The target was the Holliday junction branch migration complex subunit RuvA from Thermodesulfobacteriota, and the binder was a 64-residue miniprotein.

Target sequence: MLSEITGRLRRKLPGRIWIETGPVVLEVTVPFTLVETLPPVGEVVRLPVCLWIQEGTPELFGFADEPSRETFRLLASLSGVGPRLALNLLAFFRPEELEEAVQREDIRALSRVPGIGPRRAERLCVELRGKLALQKKKTAPSPVYEEALVALRNLGFSAREAEEALAAVFTGEENLDELLRKALKHFSPG

Starting binder sequence: SDEMRRLMEALKMYGASVGNYIDDEYLAEFEDDTPEEFVAYQAELFGKTPEEMRAILEEFMKLL

Computed backbone of the complex, before any changes:
Amino acid sequence: MLSEITGRLRRKLPGRIWIETGPVVLEVTVPFTLVETLPPVGEVVRLPVCLWIQEGTPELFGFADEPSRETFRLLASLSGVGPRLALNLLAFFRPEELEEAVQREDIRALSRVPGIGPRRAERLCVELRGKLALQKKKTAPSPVYEEALVALRNLGFSAREAEEALAAVFTGEENLDELLRKALKHFSPG
Amino acid sequence: SDEMRRLMEALKMYGASVGNYIDDEYLAEFEDDTPEEFVAYQAELFGKTPEEMRAILEEFMKLL
């Protein structure tokens, strides 16, 4: 699976860019508002991408950051949405803004996106309820996390207790000692 | 009406050209609008004046 692409920006088009990487120039479809934030043509860019295959036709989508790519995957997989409407939504919403609008059931805000009428906005709120928050809470595997889990088990905590404590405190910024101290405080009232 | 139908098709063409995609499910939500109401609503969403949007859509209607 492709994760990121790095290359020289060859063209900027509405909702699309061309990136030269080695002997290949790739067309990347992006939220149309992203194009204006990219460096000038001729400069090197690096962005997260998602390969999407629909009816045997591959298309490469690109995003400002990894949270936007993950939100695209969720949105594009929803019945009645697909990759095109997901692009429309991400042209107007950062992932956190979209989560807030869905959580508040803000139909008016969602309906300001062309292609999203009130009925579709209502359906999005139902289908996305809670899913955007769960997406943000996913944690990539971490060696420090795994080491802390083993350390807590060696101290006598059950696997369940250790996982609950680490899930409550882990941010991904800690070294082992910091993570263990945070986890042990989680078990202590004082 | 035939005018509404042509405006709606023009909007789909314009949206695709700017990377902001429109489908028939969305357009069905406007079937009771007048042409003027439809154009004004879409103009606001696309950051245009109603006059600008009308002119844009009329250019795309020439391609139908």

Every structure and effect described here was predicted, and none rests on a binding measurement.

The first mutation was F46R, and its predicted consequence for complex formation was a gain. Binder Phe46, in helix 3, had packed against target Pro114, and the arginine did likewise, presumably through the hydrocarbon part of its side chain. Elsewhere in the binder, Asn20 gained a hydrogen bond to the Pro114 backbone, while Ile22 lost contact with that proline. These small rearrangements offered no clear explanation for the gain. The mutant became the parent, the design on which further mutations were made.

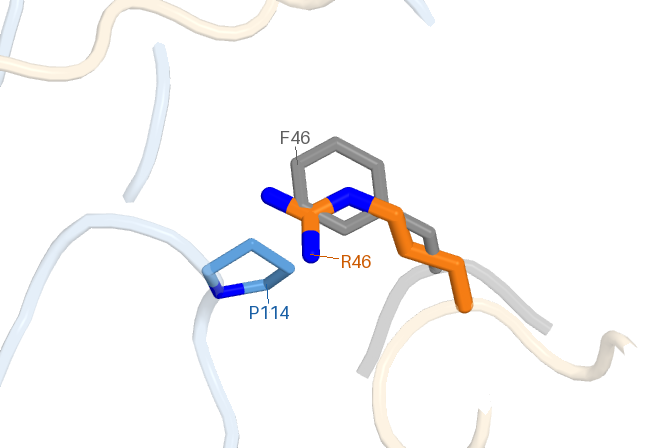
F46R beside target Pro114, with the old side chain in gray, the new one in orange and the target in blue. Each close-up shows one of several predicted models, with close polar atoms joined by dashes; only those that persist from model to model count as bonds in the text.

With M8K/N20L, the binder was predicted to hold the target far more avidly. Binder position 8, in helix 1, made no persistent contact as either residue. In the loop that followed, Asn20 had lain against target Phe32 and Pro114, hydrogen bonding to Asn88 and the Pro114 backbone. Leucine gave up those bonds but packed against all of these residues. Binder Tyr21 also reached target Leu85, Ile22 regained Pro114, and Glu29 bonded to the Arg119 backbone, although Leu45 left Pro114. A nonpolar side chain plausibly suited the site between an aromatic ring and a proline, but N20L was not tested alone. Both mutations were carried forward.

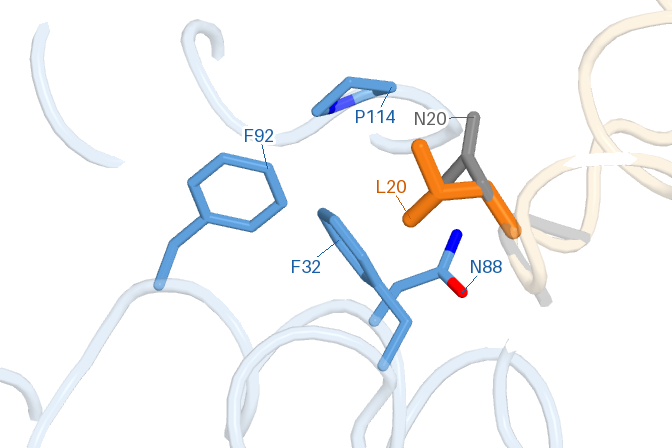
N20L among target Phe32, Asn88, Phe92 and Pro114.

D33F/R46F was flagged by the prediction as a possible affinity gain. Binder loop position 33 had no lasting contact with the target before or after, and the restored Phe46 packed on target Pro114 as the arginine had. Binder Leu45 returned to Pro114, while Tyr41 lost a hydrogen bond to the backbone of target Ser111. Since the opposite exchange at position 46 had been favorable earlier, either the preference there depended on context or Phe33 helped indirectly; the contacts could not distinguish the two. This mutant became the new parent.

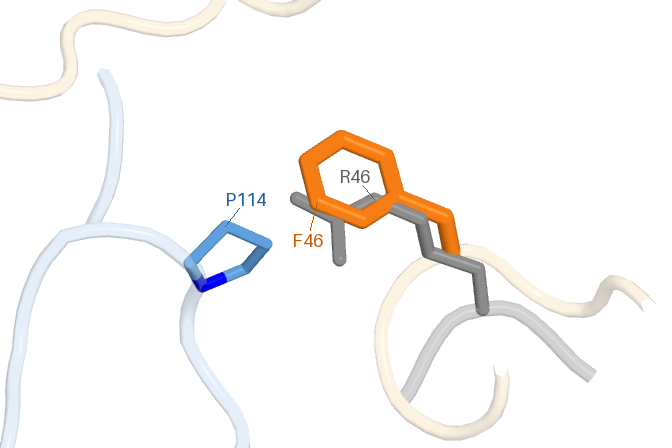
R46F beside target Pro114.

Against the parent, E25Y was predicted to give a poorer binder. Glu25, in binder helix 2, had packed against target Arg120 and formed salt bridges with Arg120 and Arg123. The neutral tyrosine only grazed Arg120, and binder Glu29 also lost its hydrogen bond to the backbone of that residue. This single mutation suggested that the arginines were best met by a negative charge, and it was not retained.

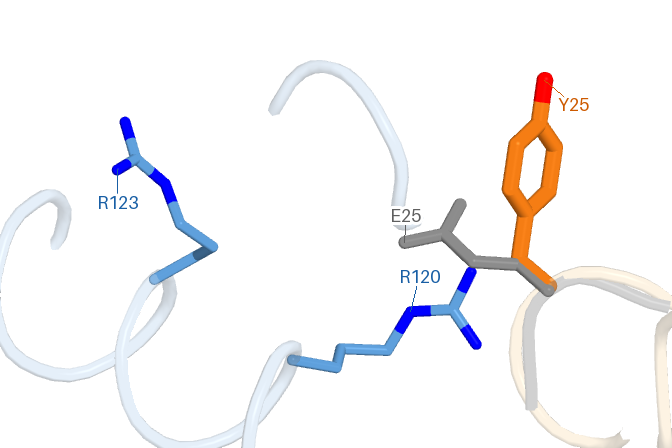
E25Y with target Arg120 and Arg123.

The modelled interface after Y21H/F46Y was about as stable as before. Histidine at binder loop position 21 kept the packing on target Arg84 and Leu85, along with the backbone hydrogen bond to Asn88, which required no particular side chain. Tyr46 rested on target Pro114 just as phenylalanine had. Both sites thus appeared to tolerate a different aromatic ring, and the parent was kept.

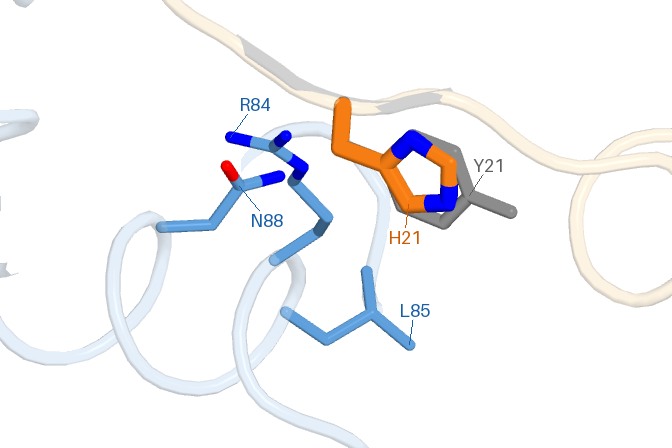
Y21H with target Arg84, Leu85 and Asn88.

For E25Q/E29D, the computed effect on complex formation was a loss. Binder Gln25 still packed on target Arg120 and hydrogen bonded to it, but could not form the salt bridges. One turn along helix 2, Glu29 had packed against target Gly117 and Arg119 and bonded to the backbone of Arg119 and Arg120. The shorter aspartate exchanged all of this for a salt bridge with Arg119. The new ion pair apparently did not make up for what the two positions had surrendered, and the mutant was discarded.

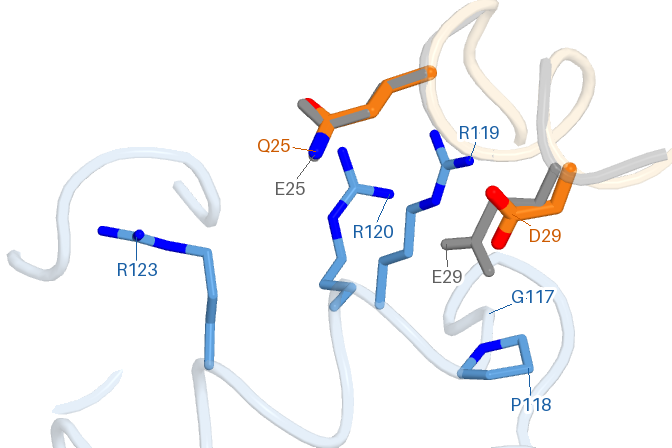
E25Q/E29D beside the target segment from Gly117 to Arg120, and Arg123.

With I22S, the binder might well bind less avidly, according to the prediction. Ile22, in the binder loop, had packed on target Pro114, whereas the small, polar serine merely brushed Gly115. Binder Val18 and Leu20 gained packing on target Phe32 and Phe92, respectively, but Tyr21 lost Leu85, Glu25 lost its packing on Arg120, and Glu29 lost its bond to the Arg119 backbone. The isoleucine therefore seemed both to cover the proline and to help seat its neighbors, and it stayed in the parent.

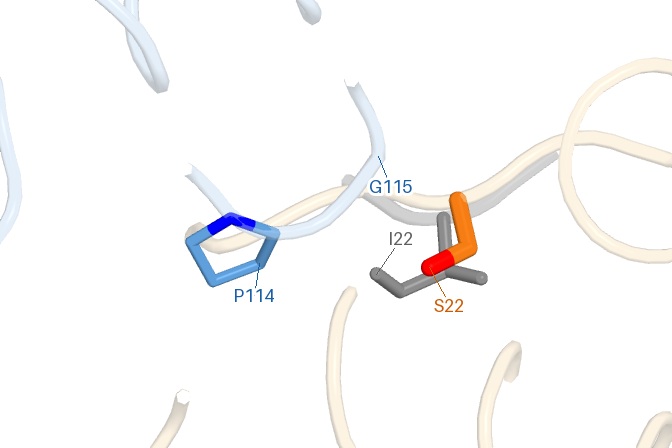
I22S with target Pro114 and Gly115.

E25D/E29L was flagged for a large predicted loss of affinity. The mutant could not be placed on the target with confidence, so no new contacts could be assigned. In chemical terms, aspartate kept the charge at binder position 25 but shortened its reach toward target Arg120 and Arg123, while leucine at 29 had no side-chain oxygen to bond with the target backbone. Either change might have been responsible, and neither was kept.

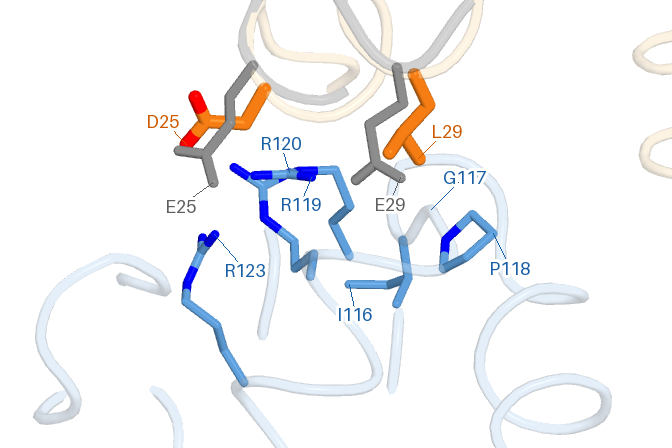
E25D/E29L laid onto the pose of the parent, with target Ile116 to Arg120 and Arg123.

Relative to the parent, V18M/E25W was expected to yield a much poorer binder. Val18, in binder helix 1, had only skimmed target Pro14 and Phe32, and methionine added no more than a glancing contact with Gly15. Trp25 forfeited the salt bridges and scarcely reached target Arg120. The resemblance to E25Y made the lost glutamate the likelier cause, although a contribution from Met18 could not be excluded. The parent was unchanged.

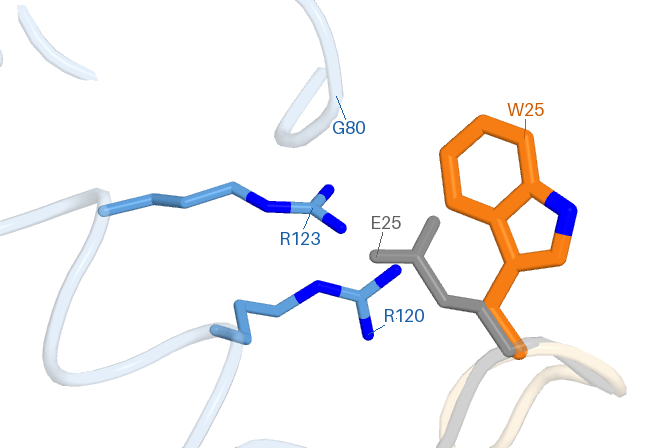
E25W with target Gly80, Arg120 and Arg123.

After L20M/E25Q, the predicted interface was less stable. Binder Met20 preserved the packing of leucine on target Phe32, Asn88 and Pro114 and extended it to Phe92. Gln25 again offered target Arg120 packing and a hydrogen bond in place of the salt bridges. Because glutamine is nearly the same shape as glutamate, the result pointed to the missing charge, though it left the value of Met20 alone unknown. The mutant was set aside.

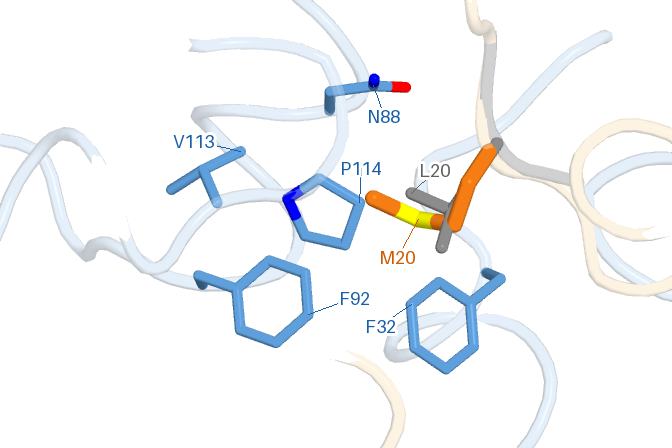
L20M among target Phe32, Asn88, Phe92, Val113 and Pro114.

The predicted consequence of E25S/Y26M for complex formation was a large loss. No reliable binding arrangement emerged for this mutant. In the parent, Tyr26 of binder helix 2 had lain across target Gly115, Ile116 and Gly117, where the glycines left the backbone accessible to a flat ring. Replacing that ring with a flexible chain, while also removing the acid beside it, probably weakened adjoining parts of the interface at once. Both mutations were dropped.

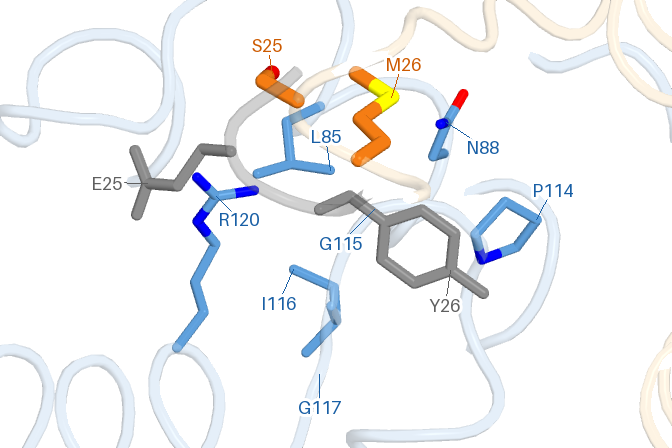
E25S/Y26M with target Leu85, Asn88, Pro114 to Gly117, and Arg120.

With L45P/K62A, the binder was expected to associate less avidly. Proline at binder position 45 still packed on target Arg112 and Pro114, as leucine had, and position 62 in helix 4 had no stable target contact in either form. The contacts therefore did not explain the loss. Proline lacks the amide hydrogen needed for helical bonding and may have disturbed helix 3, but this remained an inference from a double mutant, which was not retained.

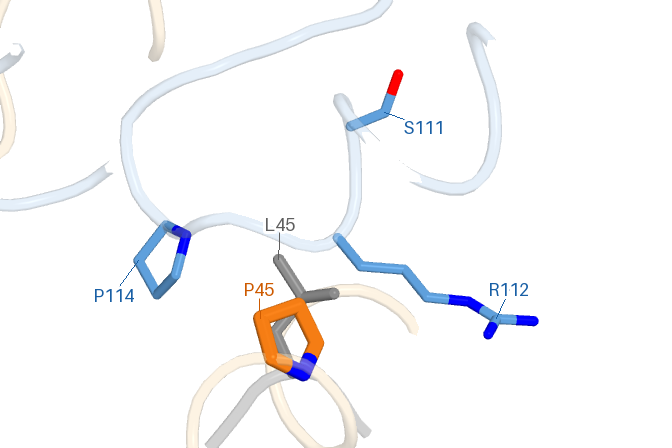
L45P with target Ser111, Arg112 and Pro114.

The prediction flagged E29G/Y41I as a large affinity loss. Glycine at binder position 29 abolished the packing on target Gly117 and Arg119 and the hydrogen bonds to the target backbone, and may also have loosened helix 2. Tyr41, in binder helix 3, had only lightly touched target Ser111 and Pro118, and isoleucine made no persistent contact. The more extensive interactions of Glu29 made its removal the more probable cause. The parent was kept.

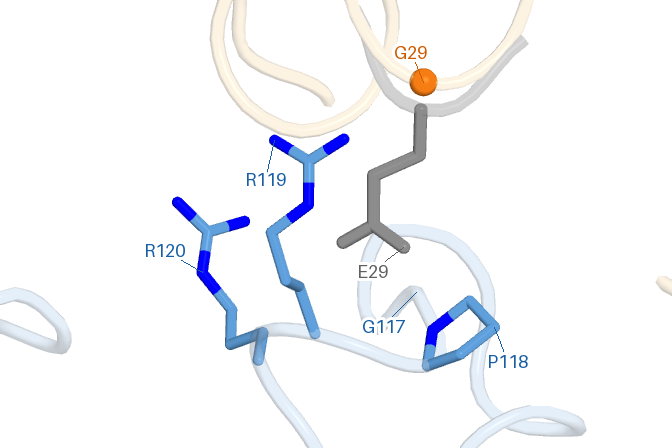
E29G beside target Gly117, Pro118, Arg119 and Arg120.

Compared with the parent, E31D/T49S was predicted to leave binding essentially unchanged. Both positions lay in binder loops and had no sustained contact with the target before or after mutation. Conservative exchanges at such sites would be expected to matter little, and these were not carried forward.

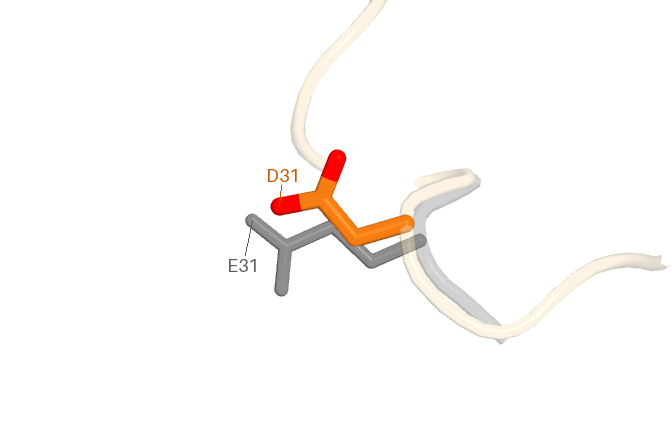
E31D, with no target residue near enough to be drawn.

The modelled interface after Y26W was far less stable. Binder Trp26 packed on target Pro114, Gly115 and Ile116, but no longer on Gly117. Binder Glu29 simultaneously lost its packing on target Arg119 and its bonds to the Arg119 and Arg120 backbone. The larger ring appeared to sit differently and to pull the neighboring glutamate out of register, so aromatic character alone was evidently insufficient. Tyrosine was retained.

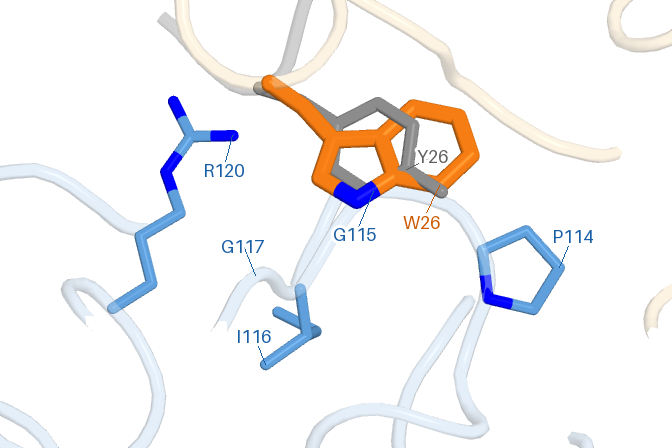
Y26W with target Pro114 to Gly117, and Arg120.

For Y26E/L45R, the computed effect on complex formation was a loss. Binder Glu26 touched the same target residues as tyrosine, while Arg45 kept the packing on target Arg112 and Pro114 and added hydrogen bonds to the backbone of Ser111, Val113 and Ile116. Binder Leu20 reached target Phe92 and Tyr41 bonded to the Ser111 backbone, but Glu25 lost its packing on Arg120. The added contacts thus brought no predicted benefit overall. Glutamate may have been a poor substitute for the flat ring, or arginine costly to bury near target Arg112, and neither mutation was kept.

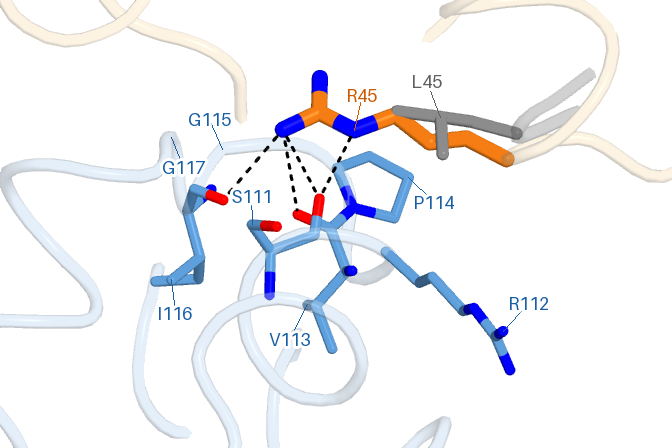
L45R along the target segment from Ser111 to Gly117.

The best design overall was therefore the parent established by D33F/R46F. It differed from the starting binder by M8K/N20L/D33F, position 46 having reverted to phenylalanine, and was predicted to bind far better, with a confidently modelled interface.

Final binder sequence: SDEMRRLKEALKMYGASVGLYIDDEYLAEFEDFTPEEFVAYQAELFGKTPEEMRAILEEFMKLL

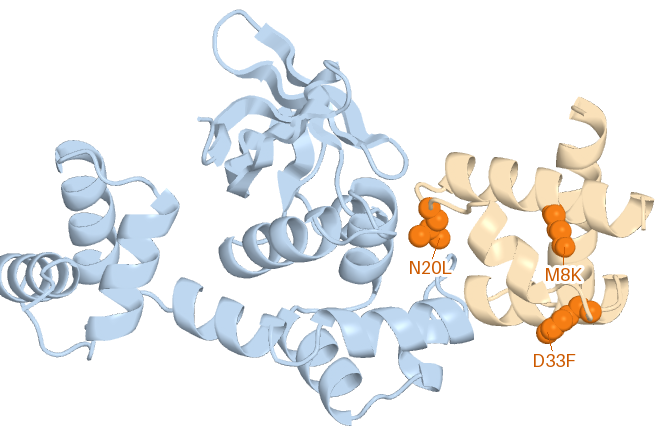
The final complex, with the target in pale blue, the binder in pale orange and the side chains that differ from the start as orange spheres.

Taken together, the predictions favored nonpolar packing around target Pro114, joined to acidic groups facing the nearby arginines. In the binder loop, this meant leucine at position 20, against target Phe32, Asn88 and Pro114, and isoleucine rather than serine at 22. In helix 2, it meant glutamate at 25 for target Arg120 and Arg123, tyrosine at 26 over Gly115 to Gly117, and glutamate at 29 for the Arg119 and Arg120 backbone. Binder Leu45 completed the packing on Pro114, while Asp23 and Glu44 formed salt bridges with target Arg120 and Arg112 but were never varied. Binder positions 21 and 46 were more permissive, accepting other aromatic rings. The changes to avoid were replacement of either Glu25 or Glu29, a bulkier ring at 26, a small polar residue at 22 and, less certainly, proline at 45.